# An antibody Fv against a helix-turn-helix regulator

The surface in question belongs to a helix-turn-helix transcriptional regulator from Spirochaetales. The antibody covers a loop near its N-terminus, the helix that follows, and the end of a later helix.

Target: MINLDKYILTPDEMLHRIADNEKARRKNMHLTQEELARRSGVSLGSLRRFEQTGDISLESLMKIAIVLNETDNLIKLFAESDPEYKSMEELLNAKRRKS

Starting Fv: VH: QVQLPESGPRLVKPSETLSLTCSVSGESINNEYHKWTWIRQHPGKGLEWIGNIYYSGFTSYSPSLKTRLTISIDTSKNQFYLRLNSATAADTAVYYCARGSQPEAKEDKITLEVDVWGQGTTVTVSS VL: DIVMTQSPLSLPVTPGEPASISCRSSQSLLLYNGIYRLDWYLQKPGQSPQLLIYLASNRASGVPDRFSGSGSGTYFTLKISRVEAEDVGVYYCMQYLHSPYTFGQGTKVEIK

The predicted pose of the binder on its target:
Amino acid sequence: MINLDKYILTPDEMLHRIADNEKARRKNMHLTQEELARRSGVSLGSLRRFEQTGDISLESLMKIAIVLNETDNLIKLFAESDPEYKSMEELLNAKRRKS
Amino acid sequence: QVQLPESGPRLVKPSETLSLTCSVSGESINNEYHKWTWIRQHPGKGLEWIGNIYYSGFTSYSPSLKTRLTISIDTSKNQFYLRLNSATAADTAVYYCARGSQPEAKEDKITLEVDVWGQGTTVTVSS
Amino acid sequence: DIVMTQSPLSLPVTPGEPASISCRSSQSLLLYNGIYRLDWYLQKPGQSPQLLIYLASNRASGVPDRFSGSGSGTYFTLKISRVEAEDVGVYYCMQYLHSPYTFGQGTKVEIK
């Protein structure tokens, strides 16, 4: 079951969620910001800015994702859906739902 | 029930730091679903969004103020703060703190930017 | 930045008559599923602003049903079906889809 209302986020809200998820993963792996910065090659300033405001380059985000084992989801970003849809009706309903 | 009184110096000299406190009462500021927002209103003019903060310390700032602006939060004191460095006469305004919450009548997880406003405090930047 | 343009800027009204205020954004406020991050506020004389309408068309708690909001895309309207004396003040629209979040210039409603 997909709750379509869960995907109604502004850009700032998406940044907040992604930054919080990264921060939680880092803490779960027992990494300080300094340790993650060192292992990823992202400057400590950039990592702190990302966790505080969501501001980060895509390249730096990829470097962090490598250390935090999150690359699979990121390389799937904008990938097309599986062309083997069993029901065009499912696809069309998902795209036609409005607020 | 929820009240958001603003406090701080009402007169600030040019080049000094404008500092304000919002003291939240009637609920806990430590709420993952709320935004805590600063807005200002210039004399006889409209409203300007300054920025917001979540309980975790995550912030969004107006780009025009970003280089001078710090918004911070202290959940143990139930307060959040505005610092605006290098004040000029253009910073003279009524400053509001505000809360954005999720509407009670909606099942959607959508957070408003502002649903409750403080009373506002006038800050004048003048020599 | 998204520029929010209100019309009219001044609206003299006679109590009992309808009123309409428009708000136009310089970019579409549609994200997906028809949700618009567009709210309306009223600032009565000498008071802080208060929320009237959220997400384009929803009345905030305690707001009389003579207020209604509508619109889509770049064009939004606040209507008062029958103006009362207590409705005077400055009305603002605000978008909070794209940072910086921005307000319209305000529409001053006053008794003529």
């Amino acid at each position: 079951m997909i709750n379509l209302d869960k995907y109604i986020l502004t850009p700032d809200e998406m940044l907040h969620r992604i930054a919080d998820n990264e921060k939680a993963r880092r803490k779960n792996m027992h990494l300080t910001q300094e340790e993650l910065a060192r292992r990823s090659g992202v400057s400590l300033g950039s990592l702190r800015r990302f966790e505080q405001t969501g501001d980060i380059s895509l390249e730096s985000l990829m470097k962090i994702a490598i250390v935090l084992n999150e690359t699979d989801n990121l390389i799937k970003l904008f990938a097309e859906s599986d062309p083997e849809y069993k029901s065009m009706e499912e696809l069309l309903n998902a795209k036609r739902r409005k607020s | 029930q929820v009240q958001l009184p603003e406090s701080g110096p009402r007169l600030v000299k040019p080049s000094e730091t404008l500092s304000l406190t919002c003291s939240v009462s009637g609920e806990s500021i430590n709420n993952e679903y709320h935004k805590w927002t600063w807005i200002r209103q210039h004399p006889g003019k409209g409203l300007e969004w300054i920025g917001n903060i979540y309980y975790s310390g995550f912030t969004s700032y107006s780009p025009s103020l970003k280089t001078r602006l710090t918004i911070s939060i202290d959940t143990s004191k139930n307060q959040f703060y505005l610092r605006l460095n290098s004040a000029t006469a253009a910073d003279t305004a009524v400053y509001y703190c505000a809360r954005g919450s999720q509407p009670e009548a909606k099942e959607d997880k959508i957070t408003l930017e502002v649903d409750v406003w403080g009373q506002g405090t006038t800050v004048t930047v003048s020599s | 930045d998204i520029v929010m343009t209100q019309s009219p800027l001044s609206l003299p009204v006679t109590p009992g008559e309808p009123a309409s205020i428009s708000c136009r954004s310089s970019q579409s406020l549609l994200l997906y599923n028809g949700i618009y991050r567009l709210d309306w506020y009223l600032q009565k004389p000498g008071q802080s602003p208060q929320l009237l309408i959220y997400l384009a068309s929803n009345r905030a708690s305690g707001v009389p049903d003579r207020f209604s909001g509508s619109g889509s895309g770049t064009y939004f309207t606040l209507k008062i079906s029958r103006v009362e004396a207590e409705d005077v003040g400055v009305y603002y629209c605000m978008q909070y889809l794209h940072s910086p979040y921005t307000f319209g210039q305000g529409t001053k409603v006053e008794i003529k």

Structures and binding effects alike are computed, by assessing modelled interfaces rather than by experiment. Antibody residues are marked HC (heavy chain) or LC (light chain) and numbered sequentially along each chain; unmarked residues are the target's. Each candidate is built on and compared with the template, the best design so far.

## CDR-H2 and its neighbouring loops

Should HC Phe58→Asp + LC Tyr32→Thr + LC Tyr101→Phe be avoided? HC Phe58 nestles among Leu15, His16, Ala19, Gln52, Thr53 and Gly54. LC Tyr32 touches Ile8, and LC Tyr101 hydrogen-bonds to Asp12.

Prediction: Yes, binding drops sharply. No reliable pose emerges. Putting charge into a partly hydrophobic patch and removing a bonding hydroxyl could both contribute.

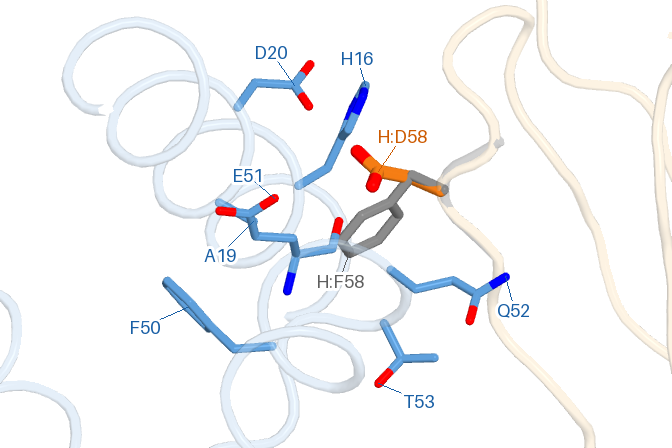
HC Phe58→Asp on the template's pose near His16, Ala19 and Gln52, with the old side chain gray, the new orange and the target blue. Only one of the repeated predictions is pictured each time, with dashes for its possible hydrogen bonds; the text counts only contacts that most of the models share.

Does HC Tyr54→Glu + HC Ser56→Asp + HC Phe58→Ile make a weaker binder? HC Tyr54 rests on His16, HC Ser56 grazes His16, Asp20 and Lys23, and HC Phe58 fills its patch.

Prediction: Yes, much weaker. The docking is uncertain. Two rings are gone, and the new carboxylates may repel Asp20.

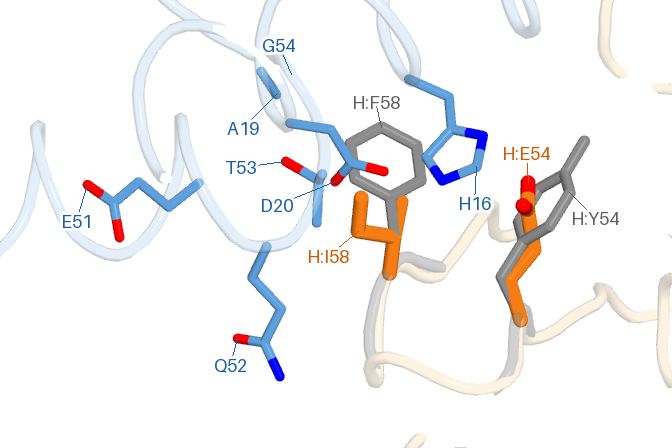
HC Phe58→Ile + HC Tyr54→Glu on the template's pose, near His16, Asp20 and Gln52.

Is HC Gln102→Ile + LC His98→Tyr + LC Ser99→Thr stronger, weaker or unchanged? HC Gln102 has no lasting contact, LC His98 lies against Pro11, and LC Ser99 brushes Asp12.

Prediction: Stronger, and this becomes the template. HC Ile102 packs against Glu13, LC Tyr98 against Pro11 and LC Thr99 against Asp12. In a shifted pose, HC Tyr55 hydrogen-bonds to Asp20 and HC Ser56 to His16, while HC Ile110 replaces LC Tyr32 on Ile8. Added nonpolar contact probably helps, though the credit cannot be divided.

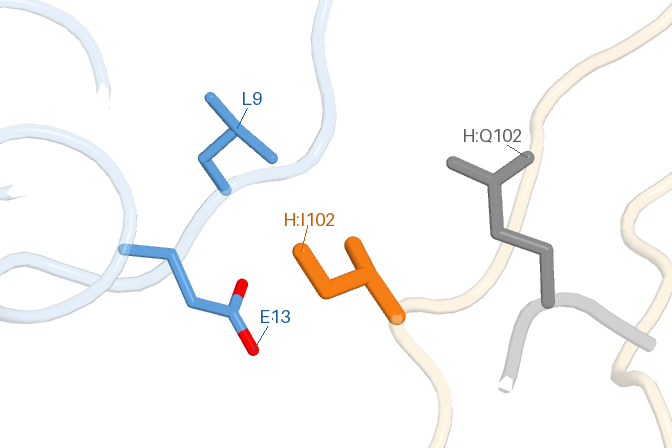
HC Gln102→Ile in the new pose, beside Leu9 and Glu13.

## Around Glu13 and the N-terminal loop

What happens to affinity with HC Lys35→Asn + HC Glu107→Leu? HC Lys35 forms salt bridges with Asp12 and Glu13; HC Glu107 has no stable partner.

Prediction: Affinity falls steeply. Neither new residue engages the target, and HC Ile102 leaves Glu13. Losing the positive charge beside two acids is the likeliest cause.

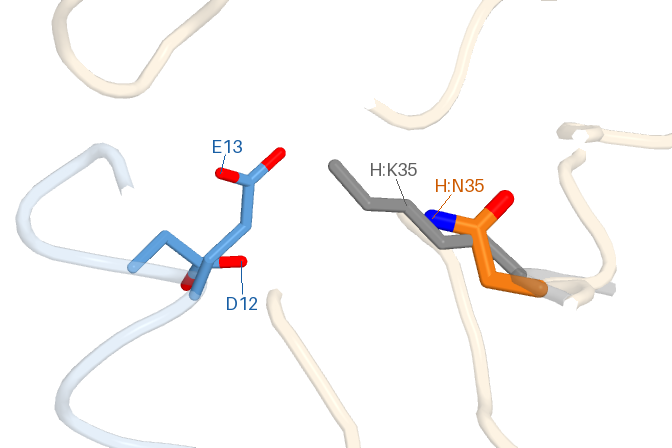
HC Lys35→Asn beside Asp12 and Glu13.

Should we avoid HC Tyr55→Gln + LC Leu31→Phe + LC Asn33→Gln? HC Tyr55 bonds to Asp20, LC Leu31 covers Ile8, Leu9 and Thr10, and LC Asn33 holds nothing steadily.

Prediction: Yes, binding drops. LC Phe31 covers the same residues, but neither glutamine finds a partner. The pose moves and LC Tyr101 loses its bond to Asp12, which may be part of the cost.

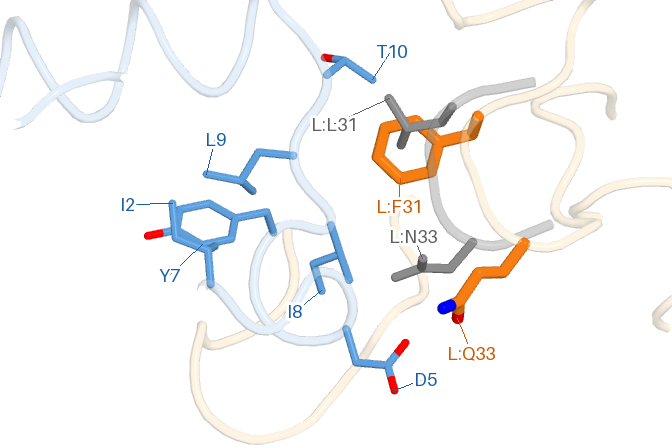
LC Leu31→Phe + LC Asn33→Gln near Ile8, Leu9 and Thr10.

Might HC Tyr54→Phe + HC Glu107→Asp weaken the binder? The tyrosine rests on His16, and the glutamate makes no regular contact.

Prediction: Yes, greatly. HC Phe54 touches both His16 and Glu13, but the pose shifts, LC Arg37 loses its salt bridge to Glu13, and LC Leu31 slips off Leu9 and Thr10. Why such mild mutations move the antibody is unclear.

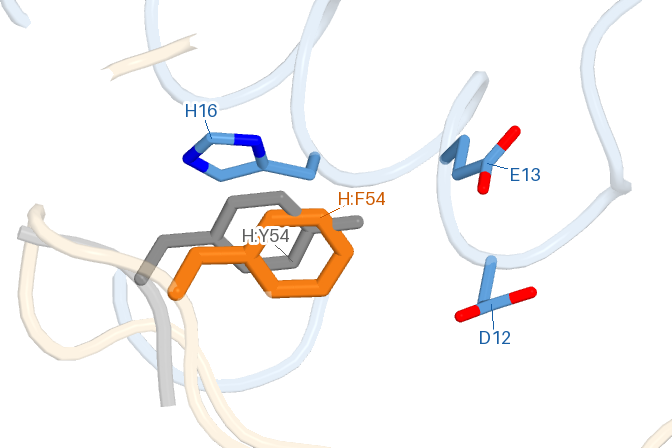
HC Tyr54→Phe near Asp12, Glu13 and His16.

Where does HC Ser56→Thr + HC Thr59→Arg + LC Arg37→Glu belong: stronger, weaker or no change? HC Ser56 bonds to His16, and HC Thr59 pairs backbones with Gln52. LC Arg37 grips the Ile8 backbone, Thr10 and Glu13.

Prediction: Far weaker. The model finds no convincing pose. Reversing the charge that faces Glu13 is a natural suspect, though it is not tested alone.

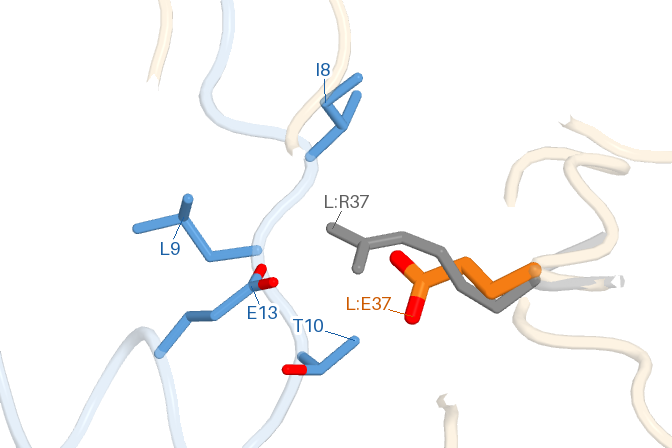
LC Arg37→Glu on the template's pose, near Ile8, Thr10 and Glu13.

How does affinity respond to LC Asn33→Asp + LC Tyr98→Trp? The asparagine has no steady partner, and the tyrosine lies on Pro11.

Prediction: Affinity falls. LC Asp33 reaches Tyr7 and bonds to the Ile8 backbone, while LC Trp98 keeps Pro11. However, the shifted pose breaks HC Lys35's bridge to Glu13 and the hydrogen bonds to His16 and Asp20, apparently a poor trade.

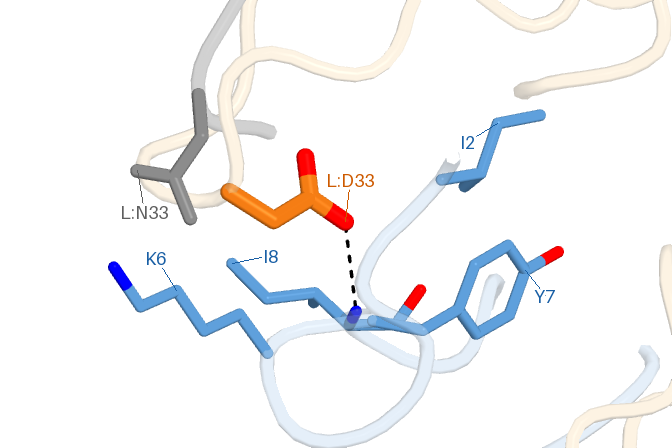
LC Asn33→Asp near Lys6, Tyr7 and Ile8.

Is HC Tyr54→Trp + LC Asn33→Phe one to avoid? Of the two old residues, only the tyrosine has a steady contact, with His16.

Prediction: Yes, binding drops. HC Trp54 still meets His16, and LC Phe33 finds nothing. HC Ser56 loses His16 and HC Ile110 loses Ile8, perhaps because the added bulk nudges the antibody.

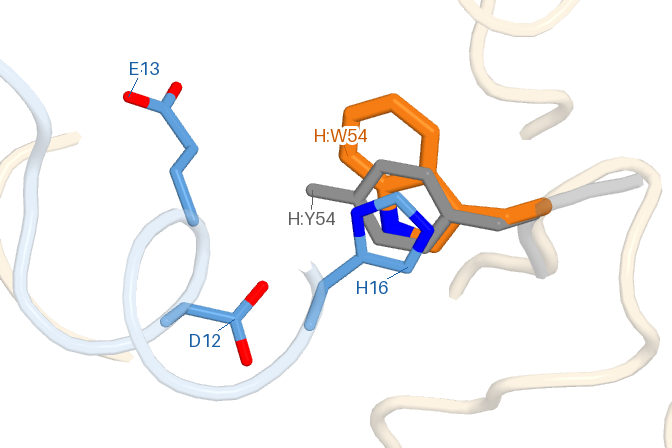
HC Tyr54→Trp near Glu13 and His16.

## The Gln52 edge and CDR-H3

Would HC Thr59→Ile + HC Glu107→Gly give a weaker binder? HC Thr59 shares a backbone hydrogen bond with Gln52, while HC Glu107 remains unpartnered.

Prediction: Not weaker; stronger, in fact, and it becomes the template. HC Ile59 keeps the bond and adds packing against Gln52, and HC Tyr61 settles on Thr53. HC Ser56 switches from His16 to Asp20, which HC Tyr55 releases. Better packing is a plausible reason, but HC Gly107, without touching the target, may help by altering its loop.

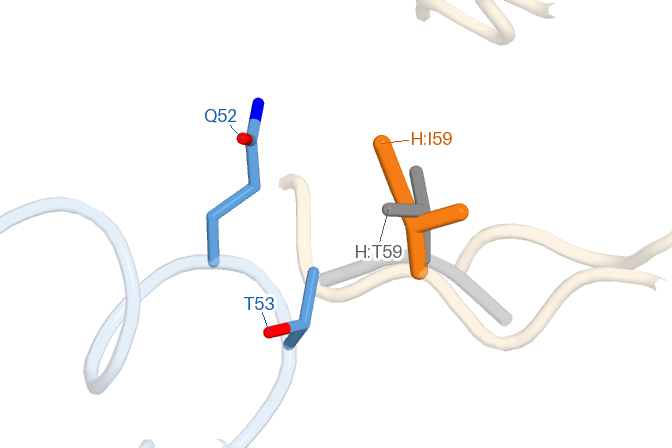
HC Thr59→Ile beside Gln52 and Thr53.

Which bin takes HC Ala105→Ile + HC Asp108→Asn: stronger, weaker or no change? The alanine skims Ile8, and the aspartate has no lasting contact.

Prediction: Essentially no change, so the template stays. HC Ile105 packs against Ile8 and pairs backbones with Lys6, but HC Tyr61 leaves Thr53. The gains and the loss may cancel.

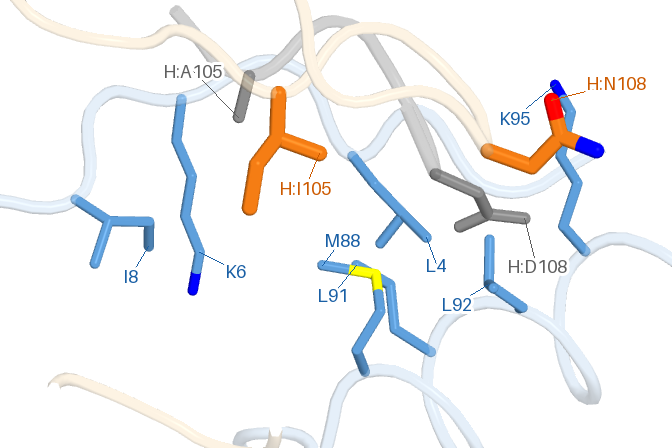
HC Ala105→Ile + HC Asp108→Asn in the candidate's pose, near Lys6 and Ile8.

What becomes of affinity with HC Phe58→Leu + HC Ile102→Phe + HC Pro103→Tyr? These residues respectively fill the patch by Leu15, press on Glu13 and graze Ile8.

Prediction: Affinity plunges. HC Leu58 trades Leu15 and Gly54 for Asp20 and Glu51. HC Phe102 leaves Glu13 for Ile2, Leu4 and Tyr7, which HC Tyr103 also brushes. The new contacts seem a poor substitute for the original fit.

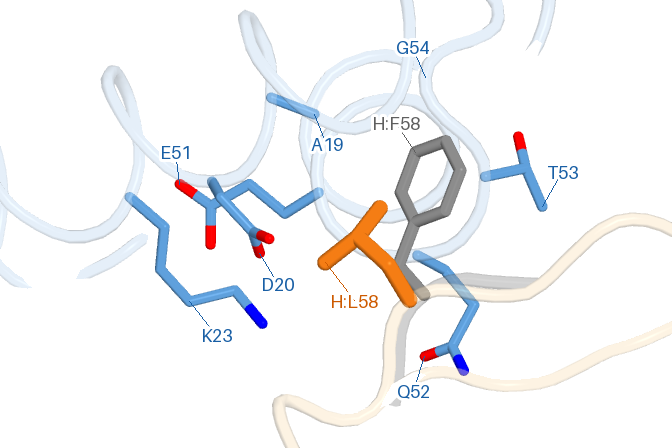
HC Phe58→Leu near Ala19, Asp20, Glu51 and Gln52.

## Along the helix bearing His16 and Asp20

Should HC Tyr54→His + LC Tyr96→Glu be avoided? The first tyrosine rests on His16; the second only skims Thr10.

Prediction: Yes, binding drops heavily. Both contacts persist, yet LC Arg37 loses Glu13 and the Ile8 backbone. The new glutamate might compete for that arginine, though the histidine could also be responsible.

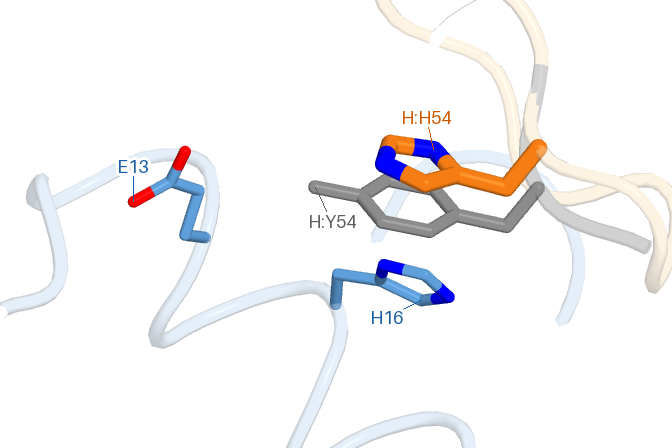
HC Tyr54→His beside Glu13 and His16.

Could HC Ser56→Arg + LC Tyr96→Asn make binding weaker? HC Ser56 now hydrogen-bonds to Asp20 and, through a backbone bond, to Lys23. LC Tyr96 grazes Thr10.

Prediction: Yes, weaker. HC Arg56 forms a salt bridge with Asp20, but the pose shifts, parting HC Ile102 from Glu13, HC Tyr61 from Thr53 and LC Arg37 from Ile8. The long side chain may fit only by displacing the antibody.

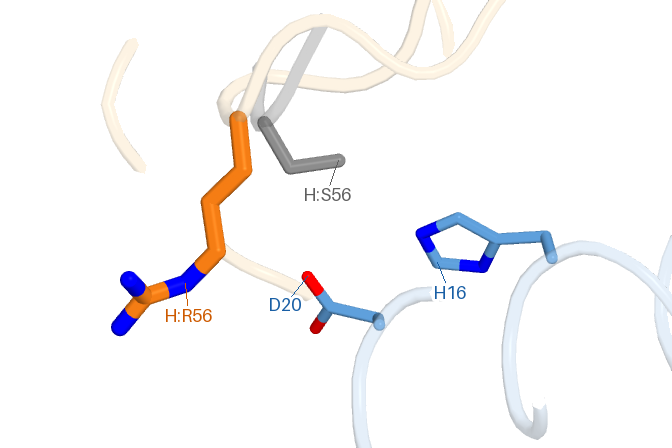
HC Ser56→Arg near His16 and Asp20.

How would you sort HC Ser56→Arg + HC Ile110→Val: stronger, weaker or unchanged? The serine holds Asp20 and Lys23, and the isoleucine leans on Ile8.

Prediction: Much weaker. Here HC Arg56 keeps only the Lys23 bond, and HC Val110 merely brushes Tyr7. HC Lys35 and HC Ile102 both lose Glu13. Both arginine candidates shift the pose, suggesting this position suits a small residue.

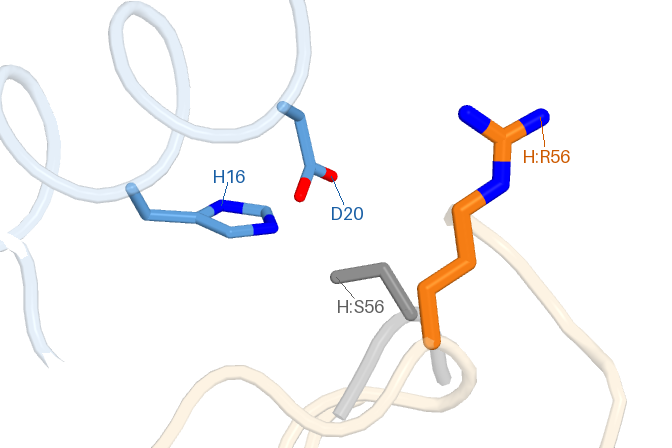
HC Ser56→Arg, accompanying HC Ile110→Val, with His16 and Asp20 drawn.

What does HC Phe58→Gln + LC Leu97→Ser do to affinity? The phenylalanine spans its patch between two helices, and the leucine lightly touches Thr10, Pro11 and Asp12.

Prediction: Affinity falls sharply. HC Gln58 hydrogen-bonds to His16 and keeps Gln52 but gives up the rest, while LC Leu31 loses Ile8 and Leu9. A polar bond probably cannot replace the ring's broad packing.

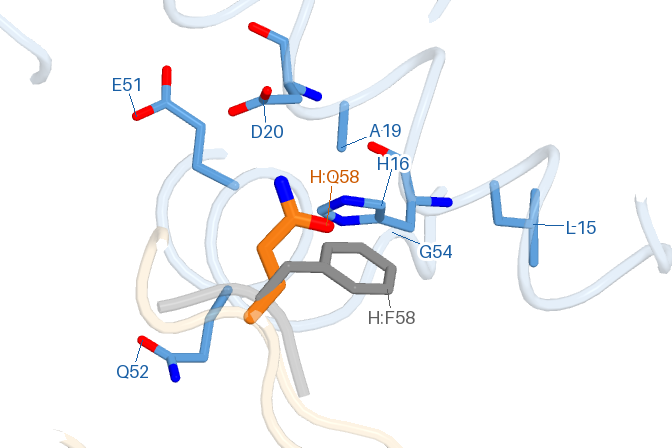
HC Phe58→Gln among Leu15, His16, Ala19 and Gln52.

Should we steer clear of HC Gly57→Trp + HC Asp108→Val? The glycine grazes Gln52, and the aspartate has no stable partner.

Prediction: Yes, binding drops steeply. No dependable pose appears. Tryptophan may crowd the CDR-H2 turn, or valine may reshape CDR-H3.

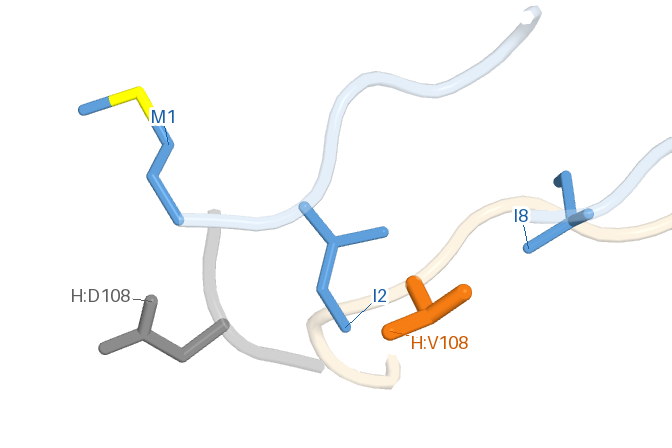
HC Asp108→Val on the template's pose, near Met1, Ile2 and Ile8.

## The interface as a whole

The best design carries HC Thr59→Ile + HC Gln102→Ile + HC Glu107→Gly + LC His98→Tyr + LC Ser99→Thr. It is predicted to bind far better than the start, with moderate confidence in its interface.

Final Fv: VH: QVQLPESGPRLVKPSETLSLTCSVSGESINNEYHKWTWIRQHPGKGLEWIGNIYYSGFISYSPSLKTRLTISIDTSKNQFYLRLNSATAADTAVYYCARGSIPEAKGDKITLEVDVWGQGTTVTVSS VL: DIVMTQSPLSLPVTPGEPASISCRSSQSLLLYNGIYRLDWYLQKPGQSPQLLIYLASNRASGVPDRFSGSGSGTYFTLKISRVEAEDVGVYYCMQYLYTPYTFGQGTKVEIK

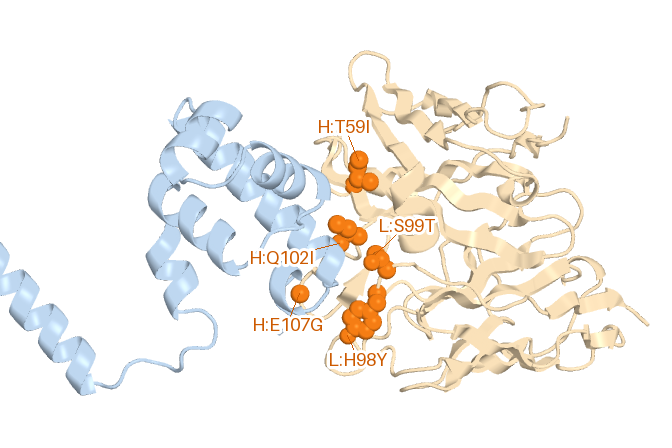
The final complex, with the target pale blue, the antibody pale orange and the mutated side chains as orange spheres.

The predictions favor positive charges at HC Lys35 and LC Arg37 for Glu13, and LC Tyr101's hydroxyl for Asp12. They favor rings at HC Phe58, between the helices, and HC Tyr54, on His16, with a small hydrogen-bonding HC Ser56 facing Asp20. Nonpolar packing completes the site: HC Ile59 on Gln52, HC Tyr61 on Thr53, HC Ile102 on Glu13, HC Ile110 and LC Leu31 on Ile8, LC Tyr98 on Pro11, and LC Thr99 on Asp12.

Since mutations always come in groups, individual roles remain inferences. Still, the predictions argue against replacing HC Tyr54 or HC Phe58, even with similar residues, enlarging HC Ser56, adding acids near this acidic helix, or gaining outlying contacts at the expense of those around Glu13.